The target is a DUF1667 domain-containing protein from an Oscillospiraceae bacterium.

Target sequence: MNRELTCIICPKGCLLRVEGNESDLIATGNACPRGAQYAKQECTNPVRTLTTVLRVSNRCDTMVAVKTLRPIPKAAIPAAMAQLRNITVTAPVSIGDTVLDDLFGSPVVVTKGAE

Starting antibody Fv, with heavy (HC) and light (LC) chains each numbered sequentially: VH: QVQLQQSDAELVKPGASVKISCKASGYTNTNKSMHWVKQKPEQGLEWIGYIQPEFDMIKYNEKFKGKATLTADKSSSTAYMQLNSLTSEDSAVYFCKMGAYKYWGQGTTLTVSS VL: DIVMTQSQKFMSTSLGNRVSVTCKASQNILKLLAWFQQKPGQSPKTLIYSAKKRFSGVPDRFTGSGSGTDFTLTINNVQSEDLAEYFCQQGYSDPLTFGGGTKLEIK

Predicted starting complex, target first:
Amino acid sequence: MNRELTCIICPKGCLLRVEGNESDLIATGNACPRGAQYAKQECTNPVRTLTTVLRVSNRCDTMVAVKTLRPIPKAAIPAAMAQLRNITVTAPVSIGDTVLDDLFGSPVVVTKGAE
Amino acid sequence: QVQLQQSDAELVKPGASVKISCKASGYTNTNKSMHWVKQKPEQGLEWIGYIQPEFDMIKYNEKFKGKATLTADKSSSTAYMQLNSLTSEDSAVYFCKMGAYKYWGQGTTLTVSS
Amino acid sequence: DIVMTQSQKFMSTSLGNRVSVTCKASQNILKLLAWFQQKPGQSPKTLIYSAKKRFSGVPDRFTGSGSGTDFTLTINNVQSEDLAEYFCQQGYSDPLTFGGGTKLEIK
């Protein structure tokens, strides 16, 4: 494996290079340890934090913001969005409330609530 | 409703390996992560890890890396946990669990005889 | 790792009483806590998830409360079938961890 990619962990946007085989990857160009870990993960099994909004069933024109608590497989994002589109919540909803307990390996939690 | 059927109890010798199965049925619009849990009376419950077979995502509790290997067969809706290099400390009841908190298998008792 | 502490290993009560099982997390876990009931020889059953949401089929005499680090499972009007061990589990951070359990006896 020999790939170049841009780090998305922080605003620096380091240009990263990942070399080797899956059992022995070496990442370079990172300014912090998180960049090296990101580079290796991206080249083997990429993950993303999913953020979106959900409808509030008992409020007019109201949405709540949610996110996966942990990153989920990048390839799972379309299926995760499809599942989330079918979910509504009932106010009151507070920051930290759990909407789903397991969406492809992560809970989904509220980041902006509704009264 | 989701039902999880685990394979039968196992009696094995030290040093052997065993593969425990967990077949899901009644599955509908839910996520597909399968978790594994070890229970010993004196040590309580320990999370082993999970597998998300659709996207080949596997996570292990560090304590079980090298001891447990999680696999799955999507076509049969069956998850597997292989335990290697068995010792008496591996004697326990093992559960599969679908979702973070909701559906538990019936448990598989593993006895490692000395 | 997040340590989940159930300080009471054993509790004894009488039929019809109210009992509270406590669980403390070593760090803030938001509301990502579940309660399980396990009767002897059986697999665990989910009682409460997301700190206070009752799982389907669970009697309303079981209630969960708390957030952050301090959580409580309350059993009102204790029945003979509530003789079991009760565990908490955090779902906030890997490895997912359980409390040590609380055995409830009915005298």

The structures and binding effects described here may be plausible, but all are computed rather than measured.

## Round 1: HC 50, LC 94

HC tyrosine 50, in CDR-H2, rests on target Gly105, while LC aspartate 94, in CDR-L3, grazes target Arg70. What follows from changing tyrosine 50 to asparagine and aspartate 94 to glutamate?

Prediction: Affinity increases, and this becomes the working design. Asn50 has no lasting contact, but Glu94 lies against target Arg70 and forms a salt bridge. The longer acidic side chain probably reaches the arginine more easily, though neither substitution is tested alone.

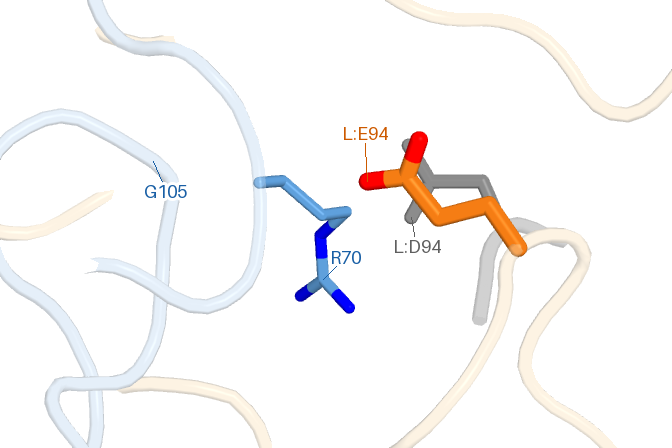
LC aspartate 94 to glutamate, with the old side chain gray, the new one orange and target Arg70 and Gly105 blue. Throughout, dashed lines are the polar contacts of just the one model drawn; the text follows the consensus of the predictions, so the two can differ.

## Round 2: HC 33, 50

HC Ser33, in CDR-H1, hydrogen-bonds to target Asp102 and the Gly105 backbone; HC Asn50 touches nothing steadily. What about serine 33 to valine with asparagine 50 to tyrosine?

Prediction: Affinity is about the same, so the working design stays. Val33 keeps its backbone bond to target Asp102 and leans on Gly105, which HC Tyr50 brushes. This packing may offset the lost hydrogen bonds.

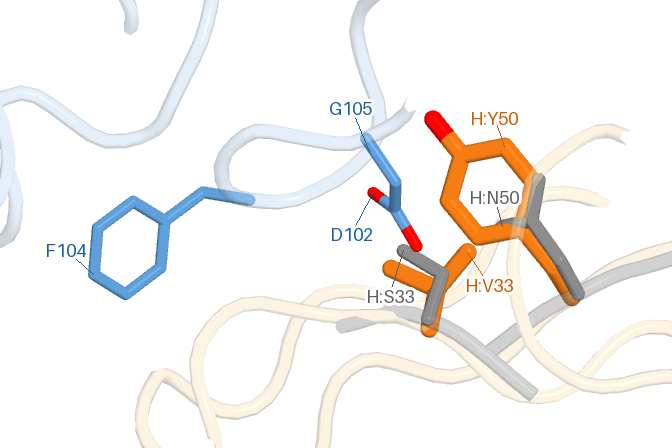
HC serine 33 to valine and asparagine 50 to tyrosine, with target Asp102, Phe104 and Gly105.

## Round 3: HC 29, 30

In CDR-H1, HC Asn29 skims target Gln83 and HC Thr30 has no stable partner. Does changing asparagine 29 to serine and threonine 30 to leucine matter?

Prediction: The variant comes out level and is set aside. Neither new residue engages the target. HC Asn31 loses hydrogen bonds to target Gln83 and Phe104, apparently at little cost.

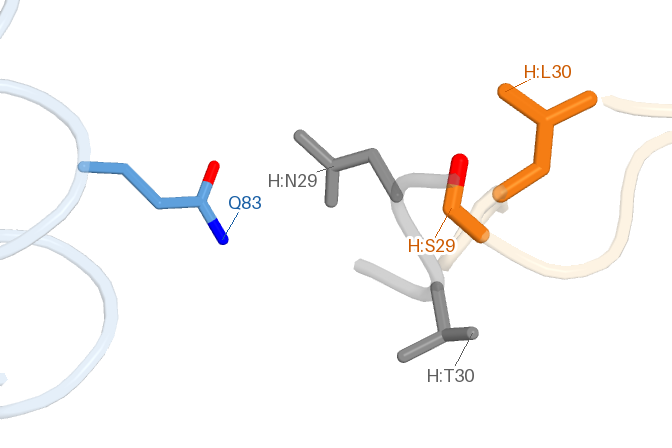
HC asparagine 29 to serine and threonine 30 to leucine, with target Gln83.

## Round 4: HC 33, 55, LC 32

HC Ser33 bonds to target Asp102 and Gly105. HC Phe55, in CDR-H2, covers target Pro73, Ala75, Ala76 and Phe104, and LC Leu32, in CDR-L1, meets target Thr98, Pro107 and Val109. How do serine 33 to alanine, phenylalanine 55 to tryptophan and leucine 32 to tyrosine fare?

Prediction: This is expected to be a much weaker binder and is dropped. It yields no reliable complex to inspect. The larger rings may crowd their sites, but that is conjecture.

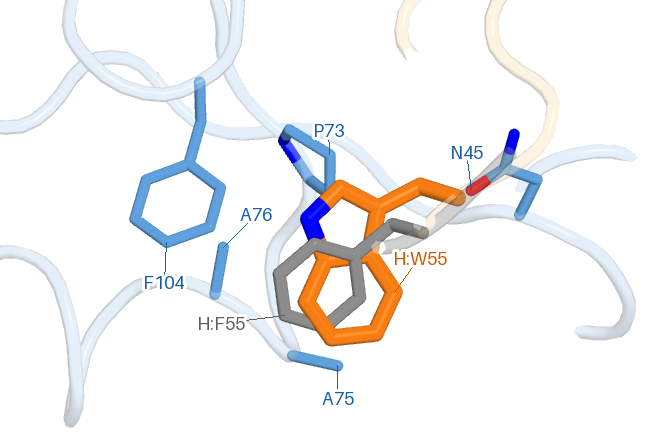
HC phenylalanine 55 to tryptophan, with target Pro73, Ala75, Ala76 and Phe104.

## Round 5: HC 32, 52, 102

HC Lys32 forms a salt bridge with target Asp101 and bonds to the Asp102 backbone. HC Gln52 touches target Phe104, and HC Lys102, in CDR-H3, touches target Asp101. What if we change lysine 32 to histidine, glutamine 52 to leucine and lysine 102 to glycine?

Prediction: Affinity holds steady, and the working design is retained. His32 only grazes target Asp102 and Gly102 loses contact, while Leu52 spans target Pro73 and Phe104. Added nonpolar contact may balance the lost charges.

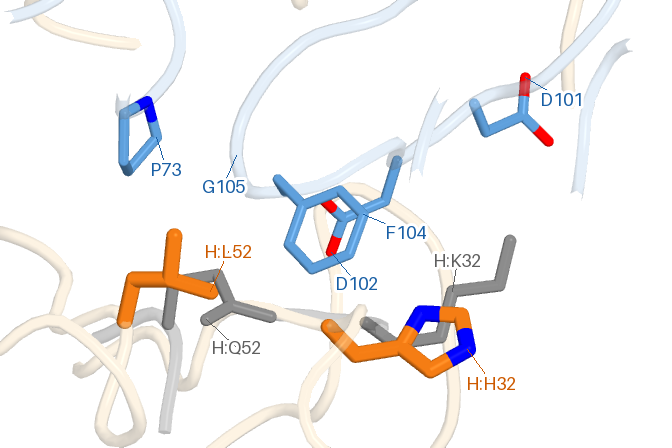
HC glutamine 52 to leucine and lysine 32 to histidine, with target Pro73, Asp101, Asp102 and Phe104.

## Round 6: LC 91, 92, 94

LC Gly91 and Tyr92 bond to target Arg70 through their backbones, Tyr92 also rests on target Leu69, and LC Glu94 pairs with Arg70. What comes of glycine 91 to leucine, tyrosine 92 to alanine and glutamate 94 to aspartate?

Prediction: The variant comes out far behind and is discarded. The backbone bonds and salt bridge survive, but these residues no longer pack against target Leu69 or Arg70. LC contacts with target Gly96, Asp97 and Thr98 are also lost, suggesting that the chain sits less snugly.

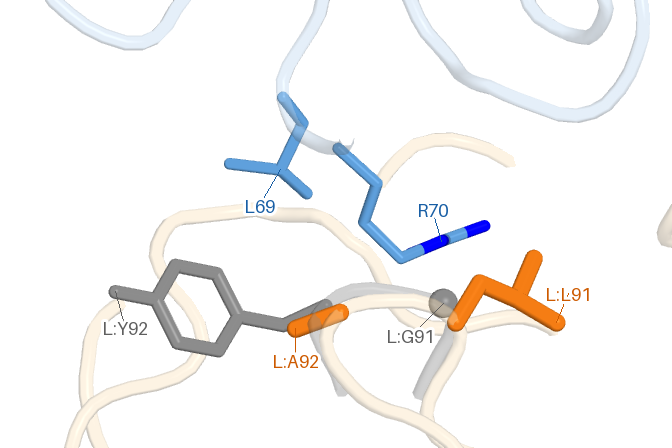
LC glycine 91 to leucine and tyrosine 92 to alanine, with target Leu69 and Arg70.

## Round 7: HC 102, LC 32

HC Lys102 lies against target Asp101, and LC Leu32 against target Thr98, Pro107 and Val109. How does the interface take lysine 102 to leucine and leucine 32 to glutamine?

Prediction: Affinity is essentially unchanged, and neither is kept. Leu102 still touches target Asp101. Gln32 meets target Leu69 and Pro107 and hydrogen-bonds to Thr98, whose hydroxyl may make a polar neighbor acceptable.

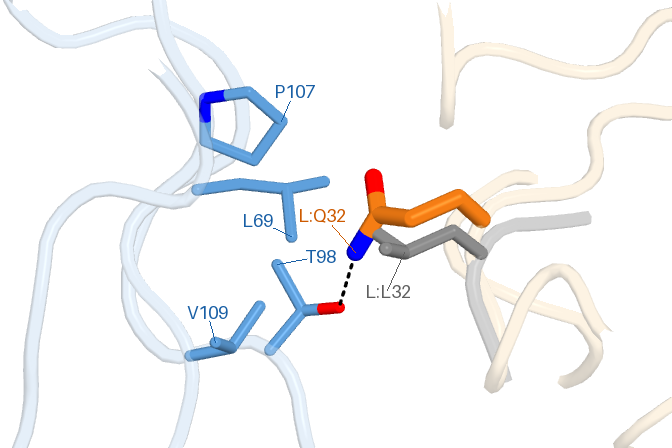
LC leucine 32 to glutamine, with target Leu69, Thr98, Pro107 and Val109.

## Round 8: HC 55, 99, LC 30

HC Phe55 covers the target patch around Pro73, HC Gly99 skims target Asp102, and LC Leu30 rests on target Gly96. What happens with phenylalanine 55 to leucine, glycine 99 to glutamate and leucine 30 to asparagine?

Prediction: Affinity decreases sharply, so the working design stands. The complex is too uncertain to read. Losing the ring or placing an acid near target Asp102 could each contribute.

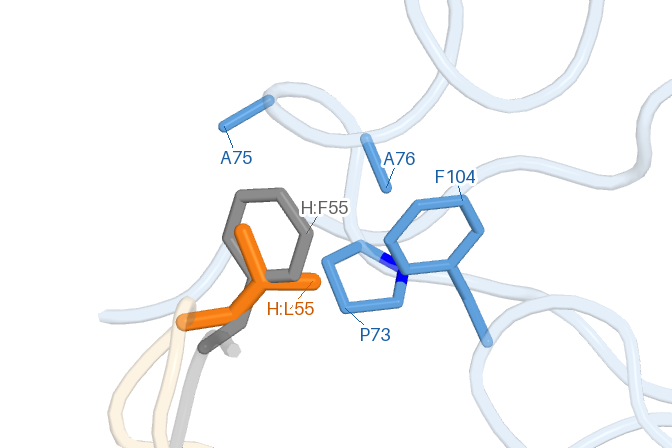
HC phenylalanine 55 to leucine, with target Pro73, Ala75, Ala76 and Phe104.

## Round 9: HC 55, LC 50

LC Ser50, in CDR-L2, hydrogen-bonds to target Thr98, and HC Phe55 sits on its nonpolar patch. Where does serine 50 to leucine lead when paired with phenylalanine 55 to leucine?

Prediction: Affinity is much lower, and the pair is dropped. Again no dependable binding arrangement emerges. Suspicion falls on the recurring Leu55, although Leu50 also removes a hydrogen-bonding group.

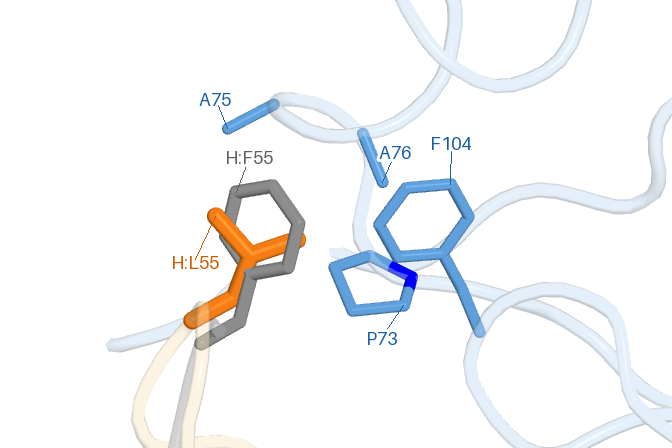
HC phenylalanine 55 to leucine, with target Pro73, Ala75, Ala76 and Phe104.

## Round 10: HC 31, 52, 55

HC Asn31, Gln52 and Phe55 all touch target Phe104, and Asn31 also bonds to its backbone and to target Gln83. What about asparagine 31 to methionine, glutamine 52 to valine and phenylalanine 55 to leucine?

Prediction: A far weaker binder is expected, and nothing carries forward. Met31 and Val52 still touch target Phe104, but the hydrogen bonds vanish, and HC Lys32 releases target Asp101 and Asp102. Leu55 reaches target Pro73, Ala75 and Ala76 but misses Phe104, suggesting that a ring spans this patch better.

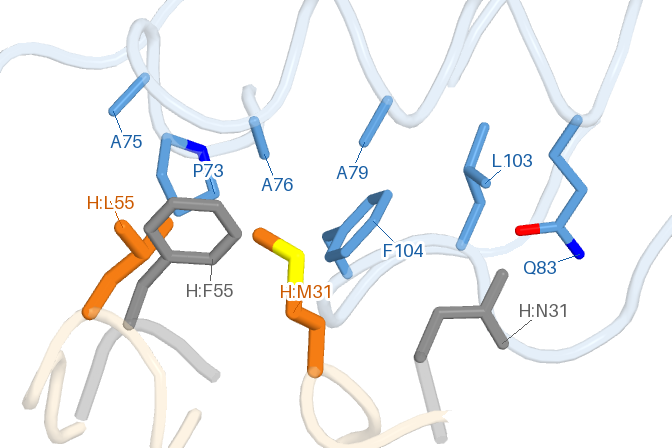
HC phenylalanine 55 to leucine and asparagine 31 to methionine, with target Pro73, Gln83 and Phe104.

## Round 11: HC 30, 50, 52

HC Thr30 and Asn50 lack steady contacts, while HC Gln52 touches target Phe104. How do threonine 30 to leucine, asparagine 50 to tyrosine and glutamine 52 to leucine combine?

Prediction: The variant comes out ahead and becomes the working design. Leu30 stays clear of the target, Tyr50 rests on target Gly105, and Leu52 spans target Pro73 and Phe104. The backbones of HC Phe55 and Asp56 gain bonds to target Asn45, while HC Asn31 and Lys32 lose polar contacts. Broader nonpolar coverage probably helps, though each substitution appeared earlier in a neutral round.

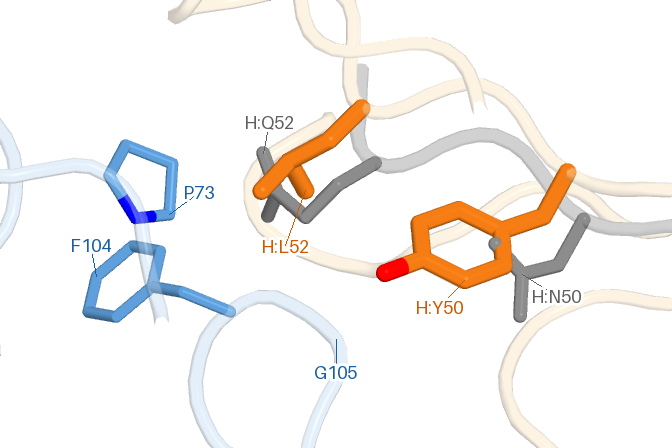
HC glutamine 52 to leucine and asparagine 50 to tyrosine, with target Pro73, Phe104 and Gly105.

## Round 12: HC 53, 101

HC Pro53 has no regular target contact; HC Tyr101, in CDR-H3, touches and hydrogen-bonds to target Asp101. What is the effect of proline 53 to isoleucine with tyrosine 101 to phenylalanine?

Prediction: Affinity barely moves, and the working design remains. Ile53 stays out of contact. Phe101 touches target Asp101 without the hydrogen bond, so the hydroxyl seems dispensable.

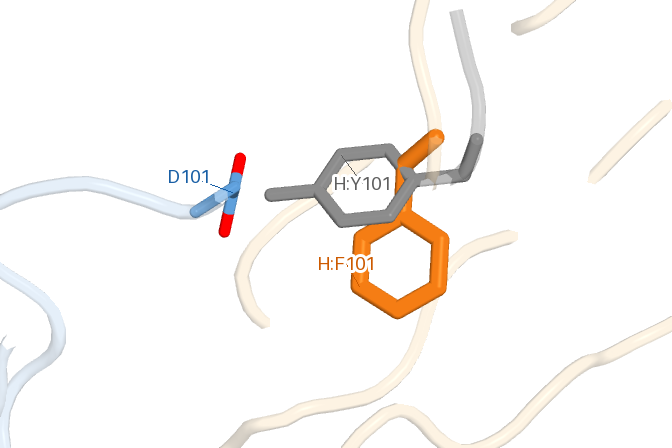
HC tyrosine 101 to phenylalanine, with target Asp101.

## Round 13: HC 33, 53, LC 52

HC Ser33 bonds to target Asp102, whereas HC Pro53 and LC Lys52 have no steady partners. What results from serine 33 to valine, proline 53 to isoleucine and lysine 52 to serine?

Prediction: Affinity is higher, and all three enter the working design. Val33 nestles against target Asp102, Phe104 and Gly105, while Ile53 and Ser52 remain unengaged. HC Leu30 now reaches target Phe104, and HC Asn31 bonds to its backbone. Closer packing there is a likely reason. Valine was part of a neutral pair in round 2, so its value may depend on its neighbors.

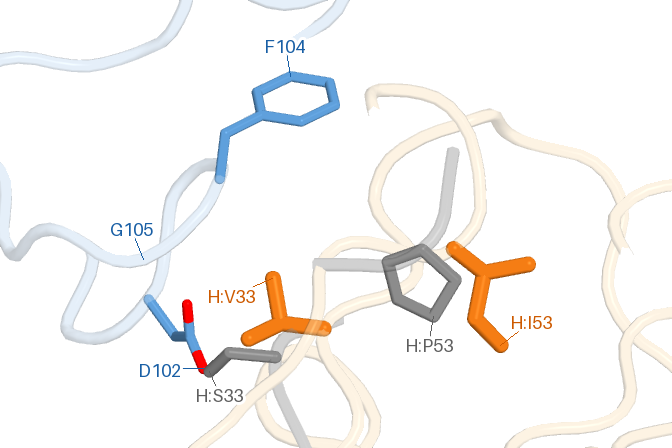
HC serine 33 to valine and proline 53 to isoleucine, with target Asp102, Phe104 and Gly105.

## Round 14: HC 55, LC 32, 49

HC Phe55 covers the target's Pro73 patch, LC Leu32 touches target Thr98 and Pro107, and LC framework residue Tyr49 rests on target Asp101. What about phenylalanine 55 to tyrosine, leucine 32 to isoleucine and tyrosine 49 to arginine?

Prediction: Affinity decreases, so these are set aside. Tyr55 keeps the patch, but Ile32 loses target Thr98. Arg49 forms a salt bridge with target Asp101 as HC Lys102 loses its own, and HC Leu30 leaves target Phe104. The variant seems to swap one charge pair for another while giving up packing.

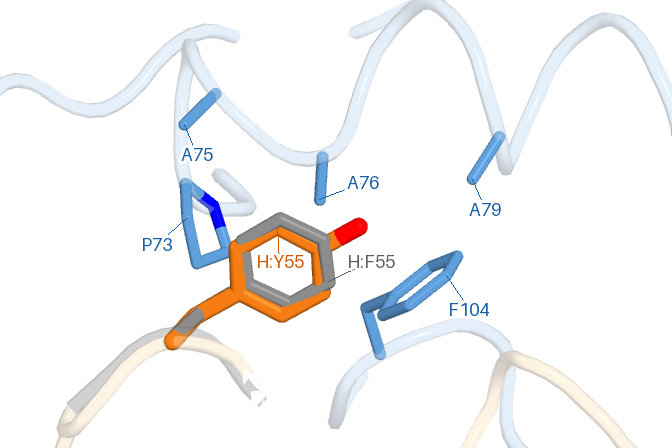
HC phenylalanine 55 to tyrosine, with target Pro73, Ala75, Ala76 and Phe104.

## Round 15: HC 33, LC 49

HC Val33 sits against target Asp102, Phe104 and Gly105, and LC Tyr49 against target Asp101. How do valine 33 to lysine and tyrosine 49 to histidine compare?

Prediction: The pair comes out far behind and is dropped. Lys33 bonds to the target Gly105 backbone but brings its positive charge near target Arg70, and His49 hardly reaches target Asp101. HC Leu30 loses its packing on target Phe104, and HC Asn31 its hydrogen bonds. Repulsion and a loosened CDR-H1 are plausible causes.

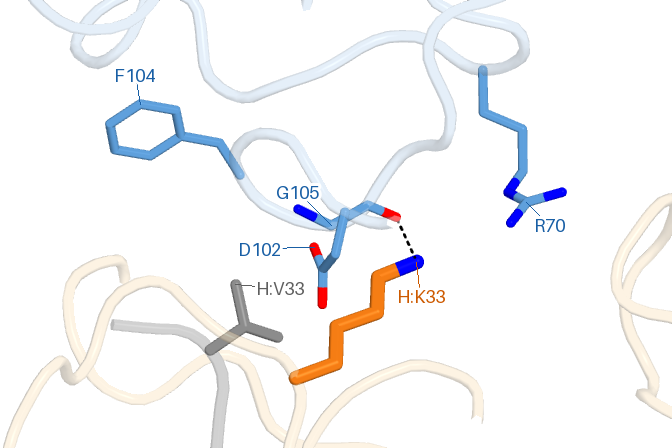
HC valine 33 to lysine, with target Arg70, Asp102, Phe104 and Gly105.

## Round 16: LC 49, 91, 92

LC Tyr49 touches target Asp101, the LC Gly91 and Tyr92 backbones bond to target Arg70, and Tyr92 rests on target Leu69. What follows from tyrosine 49 to histidine, glycine 91 to leucine and tyrosine 92 to valine?

Prediction: This is expected to be a weaker binder and is not kept. Val92 preserves the tyrosine's contacts, but His49 only brushes the target and Leu91 loses its backbone bond. Salt bridges to target Asp97 and Asp101 disappear, although LC Ser50 gains bonds to Asp101. Together with round 6, this hints that position 91 has little room for a side chain.

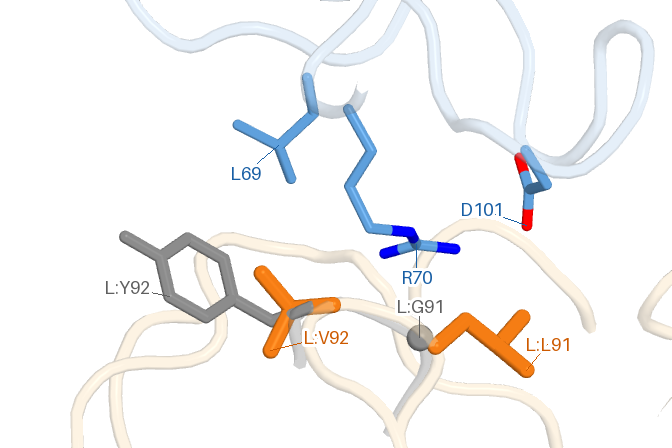
LC glycine 91 to leucine and tyrosine 92 to valine, with target Leu69, Arg70 and Asp101.

## The final design

The best design comes from round 13, with a confidently modelled interface and a predicted affinity far higher than at the start. It carries HC Leu30, Val33, Leu52 and Ile53 and LC Ser52 and Glu94, with HC 50 back at tyrosine.

Final sequence: VH: QVQLQQSDAELVKPGASVKISCKASGYTNLNKVMHWVKQKPEQGLEWIGYILIEFDMIKYNEKFKGKATLTADKSSSTAYMQLNSLTSEDSAVYFCKMGAYKYWGQGTTLTVSS VL: DIVMTQSQKFMSTSLGNRVSVTCKASQNILKLLAWFQQKPGQSPKTLIYSASKRFSGVPDRFTGSGSGTDFTLTINNVQSEDLAEYFCQQGYSEPLTFGGGTKLEIK

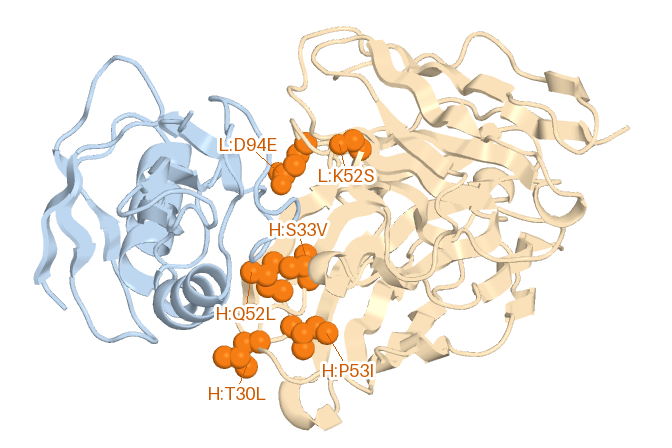
The whole final complex, with the target pale blue, the binder pale orange and side chains that differ from the start as orange spheres.

## What this target wants

The predictions favor nonpolar coverage of the target surface around Pro73, Ala75, Ala76, Phe104 and Gly105. That means phenylalanine at HC 55, leucines at HC 30 and 52, compact valine at HC 33 and tyrosine at HC 50, with HC Asn31 bonding to the target backbone.

At target Arg70, they favor glutamate at LC 94, backbone bonds from LC Gly91 and Tyr92, and a side chain at LC 92 large enough to reach target Leu69. LC Leu32 and Tyr49 add packing. LC Lys31 and HC Lys102 pair with target Asp97 and Asp101, though HC 102 appears tolerant of change.

The predictions argue against replacing HC Phe55 or LC Tyr49, adding bulk at LC 91, and putting a positive charge at HC 33 near target Arg70. Every substitution came with others, so these preferences are inferred from combinations.